User: A tyrosine sits amid the helices and loops of this site on a DUF3263 domain-containing protein from Dietzia. What does a minibinder need to fit there?

The target sequence: MTDLEHKIMQFESRWWRLAGSKDTAIRDELDLTPTRYYQRLHQLISRADVHATYPVLVNRLRRRTTRRPARPTVGTLNLD

The starting binder: MSERERLLRSLTPTVRFAYDLVQDNMDEIIEEGKSGEISKEEALELLISYVESMRNVMKEVRAMI

Backbone model:
Amino acid sequence: MTDLEHKIMQFESRWWRLAGSKDTAIRDELDLTPTRYYQRLHQLISRADVHATYPVLVNRLRRRTTRRPARPTVGTLNLD
Amino acid sequence: MSERERLLRSLTPTVRFAYDLVQDNMDEIIEEGKSGEISKEEALELLISYVESMRNVMKEVRAMI
Repeated sequence: MTDLEHKIMQFESRWWRLAGSKDTAIRDELDLTPTRYYQRLHQLISRADVHATYPVLVNRLRRRTTRRPARPTVGTLNLD
Repeated sequence: MSERERLLRSLTPTVRFAYDLVQDNMDEIIEEGKSGEISKEEALELLISYVESMRNVMKEVRAMI
């Protein structure tokens, strides 16, 4: 992962509370527009190396894009 | 297909992702305001900032096409 990719992931974990200040800081700290920031973030959460480095954050962001009620689970059934 | 249509197709997944993330963040803020973890006034200020941020993203996308 590049330094910018690390900064994007760390930034997303720190700045989600106030969106207006986040947009200003994206431009000032990362030199990106908000649209470019979200484009790069979306690409990052699909990468296995990024997932290995930021497992909790990537799992949270992926869950947000596939939000559904928990399914009943029968995946531990052993059939002879 | 027009150049505008091509640009929109490349940006659509990005906008959808940003909108989903904003919606999930707003849902968390709503729950925090309901639980009393933050005041309702603080929750409102945060929600307004998210709405304004998403409106700015859409303005930027429209300027690209």

Advisor: All structures and outcomes here are computed predictions, not measurements. That tyrosine is target Y38. The binder's first helix lies against it and a neighboring patch of target L41, H42, I45 and T65. Its second helix runs from the target loop carrying R17 and L18 toward target T35. Each round makes substitutions in the best design so far, called the reference.

User: Round 1 makes T14E and F17L in the first helix. What happens?

Advisor: Binder T14 rests on target Y38 and Q39, and binder F17 on target L41, H42, I45 and T65. The variant ranks worse, with no reliable placement on the target. Leucine may underfill the patch, though the new charge could also matter.

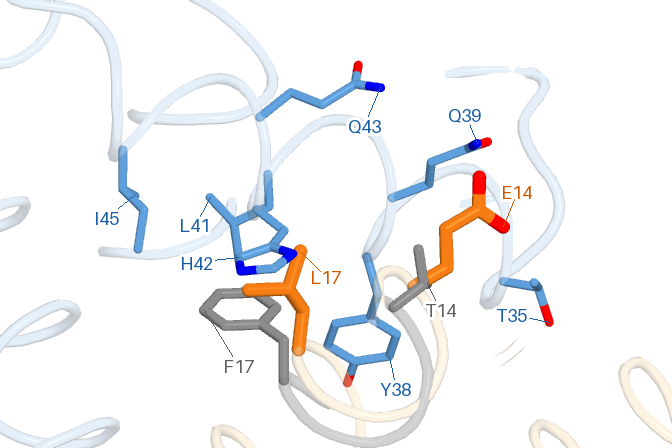
F17L and T14E overlaid on the earlier pose by target Y38, Q39 and H42, with old side chains gray, new ones orange and target residues blue. Dashes in these pictures mark polar contacts in a single prediction; only those that persist from model to model count as bonds in the text.

User: Round 2 combines F17Y, D20E and S53D. How does that fare?

Advisor: Binder F17 covers that patch, D20 grazes target R64 and T65, and binder S53 hydrogen-bonds to target D23. Predicted binding is weaker, and the pose is uncertain. Aspartate may repel target D23, and tyrosine's hydroxyl may be awkward to bury.

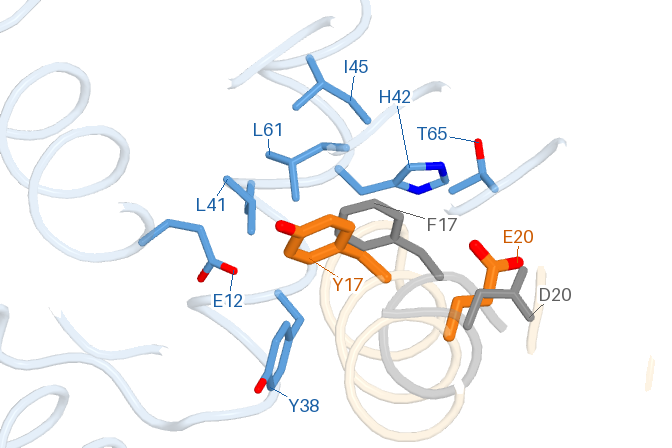
F17Y and D20E overlaid on the earlier pose near target L41, I45 and T65.

User: And F17M, A18H and E60S in round 3?

Advisor: Beside binder F17, A18 touches target Y38, while binder E60 hydrogen-bonds to target T33 and T35. This design ranks worse and has no dependable pose. Methionine lacks a flat ring, and serine may be too short to reach the threonines.

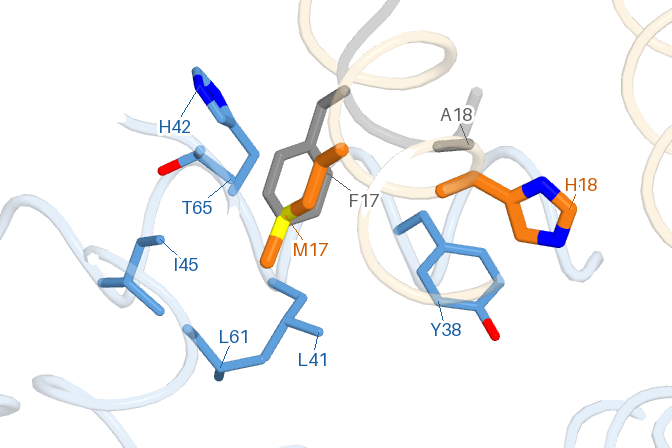
F17M and A18H near target Y38, H42 and I45.

User: What about E42D and E60R in round 4?

Advisor: In the binder's second helix, E42 has no steady partner, while E60 meets the target threonines. The variant is predicted to bind more weakly. Its contacts are unclear, but arginine presumably cannot replace glutamate as a hydrogen-bond acceptor.

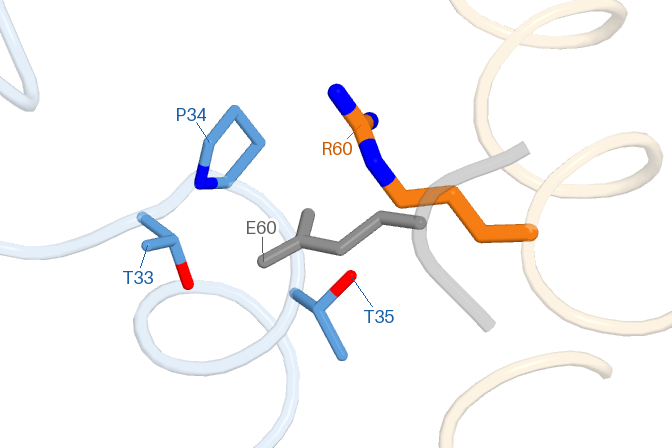
E60R overlaid on the earlier pose beside target T33, P34 and T35.

User: Round 5 has F17Y, N25L and M64N. What follows?

Advisor: Binder F17 occupies its patch, while N25 and M64 only brush target W16 and T35, respectively. The design ranks worse, without a trustworthy pose. The tyrosine hydroxyl is again a suspect, but it is not tested alone.

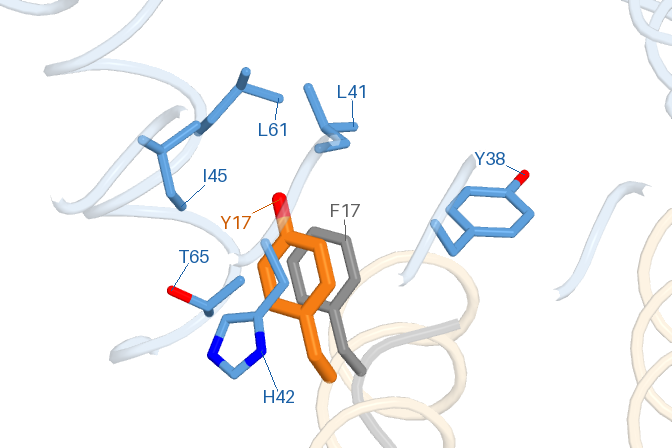
F17Y among target L41, H42, I45 and T65.

User: How do E28G, E32M and S49V do in round 6?

Advisor: Binder E28 skims target R64, and binder E32 forms a salt bridge with target R17. Binder S49 touches target L18 and hydrogen-bonds to the backbone of target A19. Weaker binding is predicted, with the placement unresolved. Losing the charge and the hydroxyl may remove those polar links.

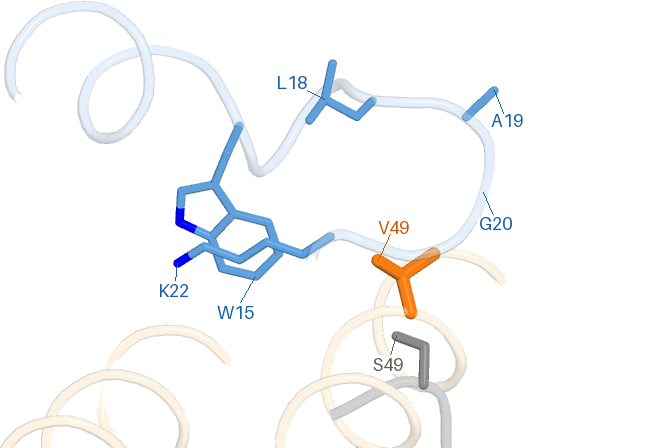
S49V beside target L18, A19 and G20.

User: Round 7 pairs F17H with L21Y. What is the result?

Advisor: Binder L21, a turn along from F17 and its patch, lies against target Y38 and L61. The pair ranks worse and cannot be placed reliably. Histidine may be too polar here, or tyrosine too bulky.

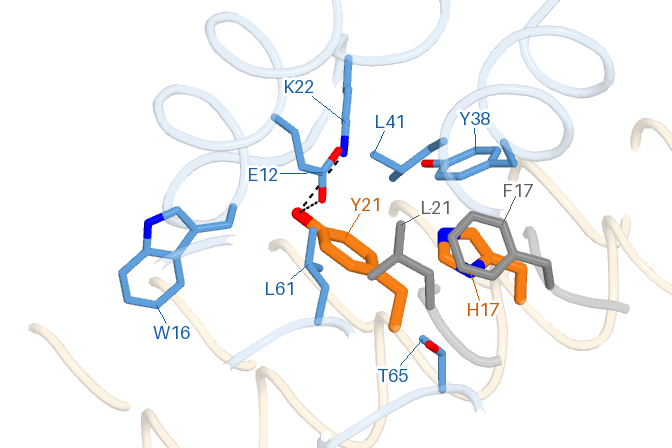
L21Y and F17H near target Y38, L41 and L61.

User: And round 8, with T14F and E32K?

Advisor: Binder T14 contacts target Y38 and Q39, and binder E32 pairs with target R17. The ranking is essentially unchanged, so the reference stays. Binder F14 additionally reaches target T35 and H42, while binder K32 has no steady partner. Binder E42 takes over the salt bridge, and S49 and V57 gain contacts with target G20 and Y38, respectively. Gains and losses may cancel.

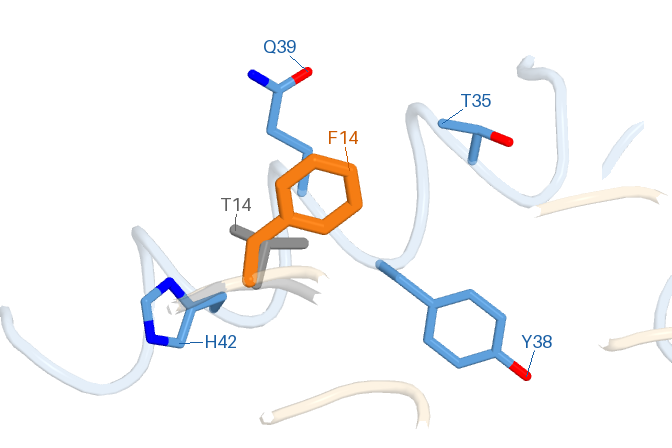
T14F by target T35, Y38, Q39 and H42, with the old binder overlaid on the new pose.

User: What do L21A, E42Y and S53Y do in round 9?

Advisor: Binder L21 meets target Y38 and L61, binder E42 has no regular partner, and S53 bonds to target D23. The variant ranks worse, its pose uncertain. Alanine may leave a gap, and tyrosine may not fit the serine's space.

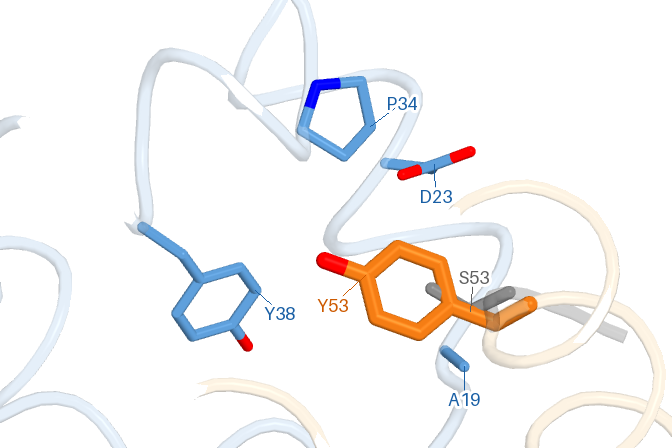
S53Y near target A19, D23, P34 and Y38.

User: Round 10 makes A18K and Y50E. How does it compare?

Advisor: Binder A18 touches target Y38. Binder Y50 lies on target R17 and A19 and hydrogen-bonds to the backbone of target W16. This design is predicted to bind more weakly, and there is no dependable structure to explain why.

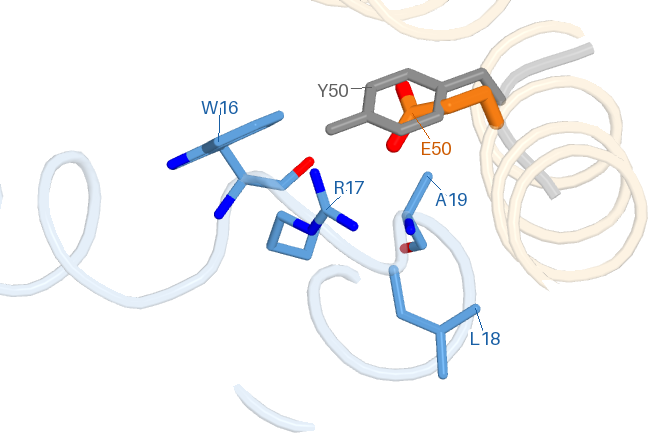
Y50E overlaid on the earlier pose beside target W16, R17 and A19.

User: What about P13E and V57I in round 11?

Advisor: Binder P13 just reaches target H42, and binder V57 grazes target P34, T35 and Y38. The variant ranks far better, and both substitutions enter the reference. Binder E13 stays peripheral, but I57 settles against target P34 and Y38. Binder F17 also gains target Y38, binder D24 forms a salt bridge with target R64, and binder M64 meets target R36. Isoleucine's extra carbon plausibly fills a gap, though replacing proline could also help the helix.

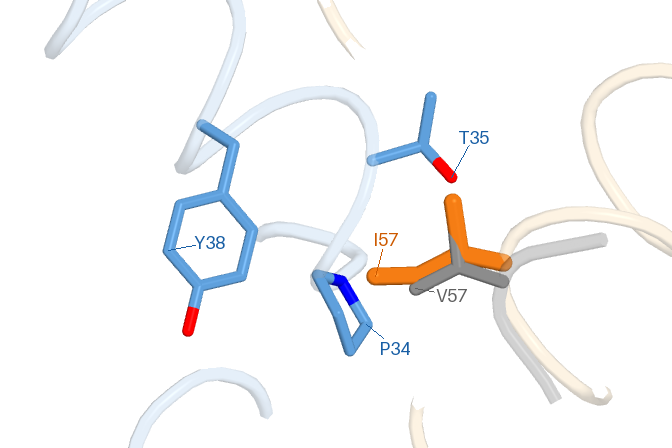
V57I beside target P34, T35 and Y38.

User: Round 12 adds F17E and L46D. What happens?

Advisor: Binder F17 now spans target Y38 and the adjoining patch, and binder L46 rests on target R17 and L18. Predicted binding is far weaker, with no credible pose. Burying carboxylates in place of hydrophobic side chains is probably costly.

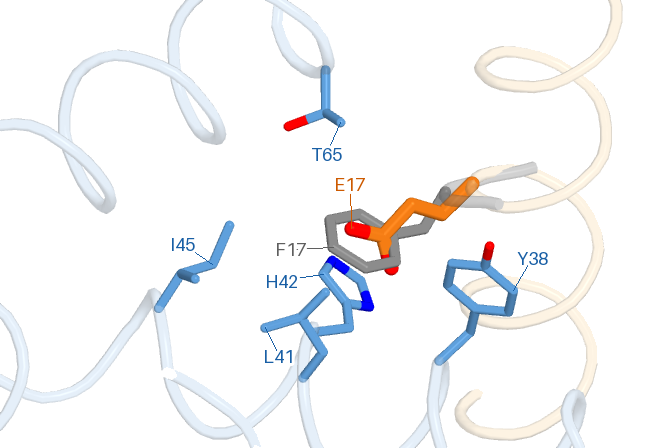
F17E overlaid on the earlier pose among target Y38, L41 and I45.

User: And S10T, D20N and I57Y in round 13?

Advisor: Binder S10 brushes target Q39, binder D20 touches target T65, and binder I57 sits on target P34 and Y38. The design ranks far worse. Binder T10 remains marginal and N20 bonds to the backbone of target R64. Binder Y57 meets target P34 and T35 but misses Y38, while binder L21 and M64 lose target T65 and R36, respectively. The larger ring may disturb the fit.

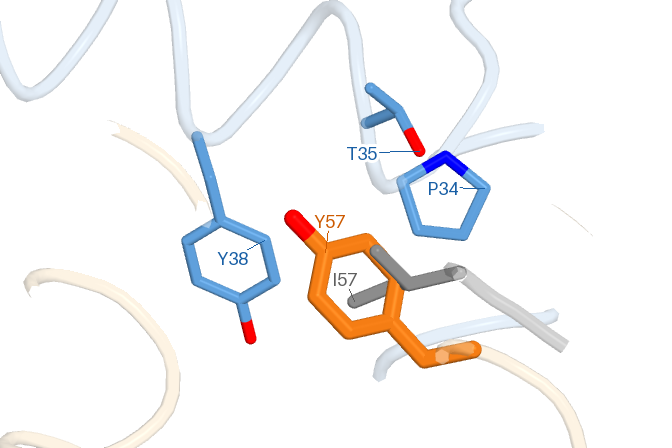
I57Y beside target P34, T35 and Y38.

User: How does round 14, D24T with E60F, turn out?

Advisor: Binder D24 pairs with target R64, and binder E60 hydrogen-bonds to the side chain and backbone of target T35. The variant is predicted to bind far more weakly, and its placement is unclear. A likely cause is that threonine lacks the charge and phenylalanine cannot make those hydrogen bonds.

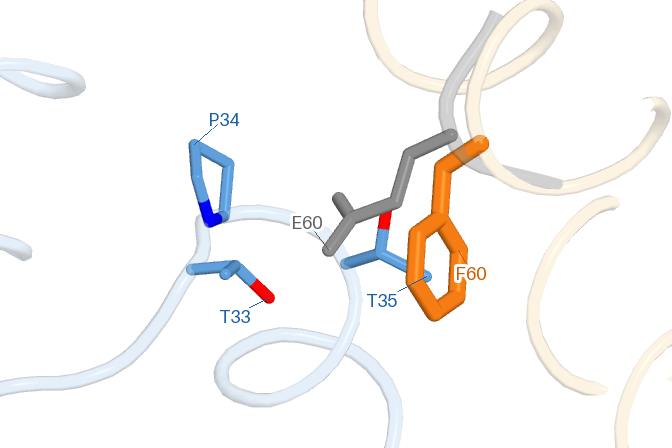
E60F near target T33, P34 and T35.

User: Round 15 brings E32F and L46F. What is predicted?

Advisor: Binder E32 bridges to target R17, and binder L46 lies on target R17 and L18. The pair ranks far worse. Binder F46 keeps both neighbors, but F32 has no stable contact. Binder S49 loses target L18, binder Y50 its bond to the target R17 backbone, and binder M64 its contact with target R36. Crowding at the loop may compound the missing salt bridge.

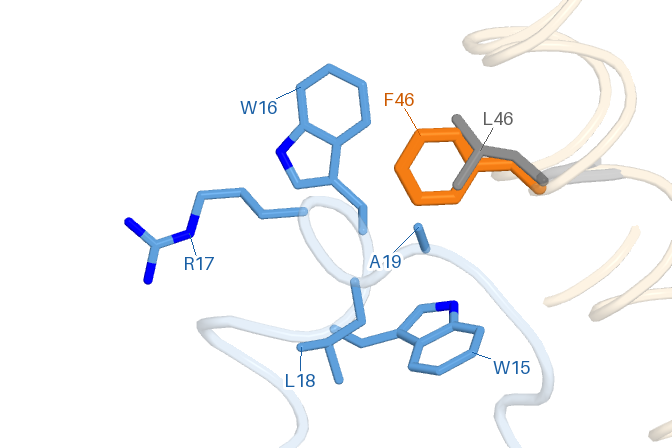
L46F by target R17 and L18, with the old binder overlaid on the new pose.

User: What about K34E and L46R in round 16?

Advisor: Binder K34 has no lasting target contact, while L46 covers target R17 and L18. This design is predicted to bind far more tightly and becomes the reference. Binder R46 keeps that packing and hydrogen-bonds to the backbone of target R17, whose salt bridging shifts from binder E32 to E42 and E45. Binder E28 also pairs with target R64. Arginine's long stem and polar tip may suit the loop, although binder E34, still without a partner, could contribute through overall charge.

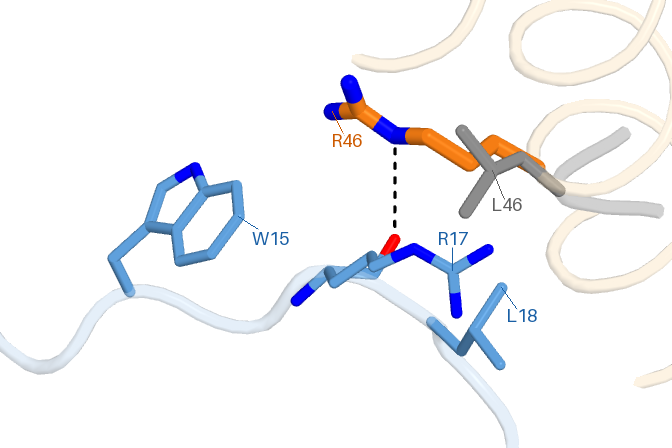
L46R beside target W15, R17 and L18.

User: Round 17 makes R16Q, E42W and R46Q. How does it fare?

Advisor: Binder R16 has no steady partner, E42 pairs with target R17, and binder R46 holds the loop. The variant ranks worse. Binder Q16 stays unengaged, W42 lies on target R17 and L18, and binder Q46 hydrogen-bonds to target R17. That arginine regains binder E32 but loses its salt bridges to positions 42 and 45, which may outweigh the new contacts.

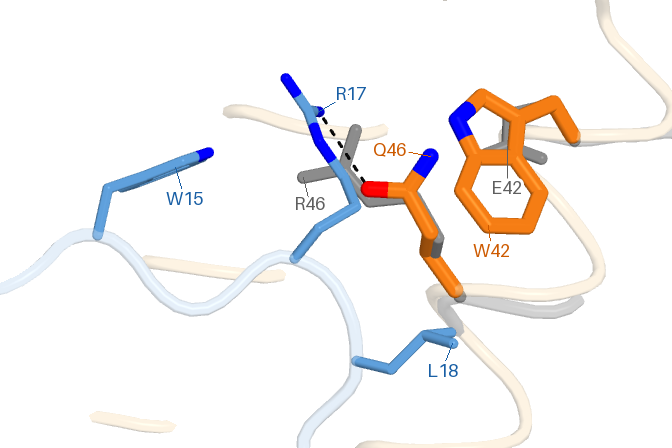
R46Q and E42W near target W15, R17 and L18.

User: And A18K, E28G and Y50E in round 18?

Advisor: Binder A18 touches target Y38, binder E28 pairs with target R64, and binder Y50 now rests only on target A19. The design ranks better, and all three substitutions are kept. Binder K18 lies along target Y38 and hydrogen-bonds to it. Binder G28 has no partner, but N25 bonds to target R64, and binder E50 just grazes target A19. Binder L21 loses target L61, and binder R46 loses its packing and hydrogen bond with target R17.

A18K and Y50E rank worse in round 10, so context seems to matter. Binder Y50 may now have less to lose, but E28G also distinguishes the two rounds.

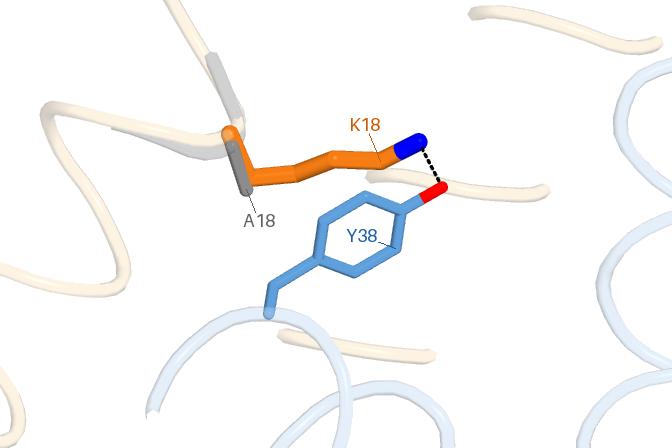
A18K beside target Y38.

User: Which design is best overall?

Advisor: The round 18 design, which ranks far better than the start and has a confidently predicted interface. It carries P13E, A18K, E28G, K34E, L46R, Y50E and V57I.

Its sequence: MSERERLLRSLTETVRFKYDLVQDNMDGIIEEGESGEISKEEALERLISEVESMRNIMKEVRAMI

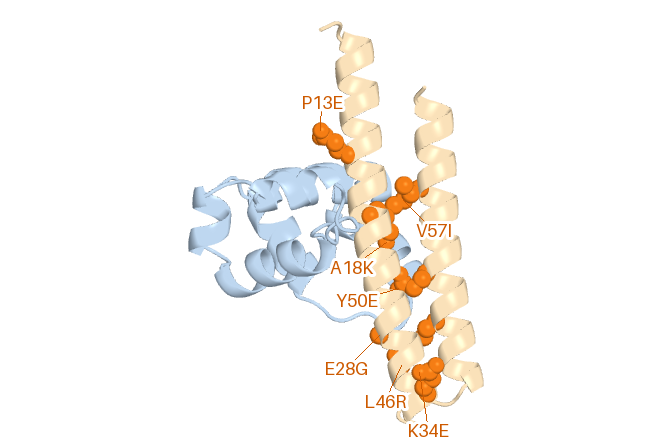
The whole final complex, with the target pale blue, the binder pale orange and side chains that differ from the start as orange spheres.

User: So what does this target want from a binder?

Advisor: The predictions favor close packing around target Y38, supplied by binder T14, F17, K18, L21 and I57. That means phenylalanine at 17, which also covers target L41, H42 and I45, and medium-sized aliphatic side chains at 21 and 57. Lysine at 18 adds a hydrogen bond, though its value appears to depend on context.

Around that core, they favor matched polar groups. Acidic binder D24 faces target R64, and binder E42 and E45 face target R17. Binder E60 bonds to target T35 and pairs with target R27. Small binder serines at 49 and 53 bond, respectively, to the backbone of target A19 and G20 and to target D23. Arginine is favored at binder position 46, against target L18, despite the like charge of target R17 nearby.

Because substitutions come in groups, individual blame remains an inference. Still, the predictions favor avoiding replacements of binder F17, L21, S53 or E60, aromatic bulk at 46 or 57, and acids at 17 or 46.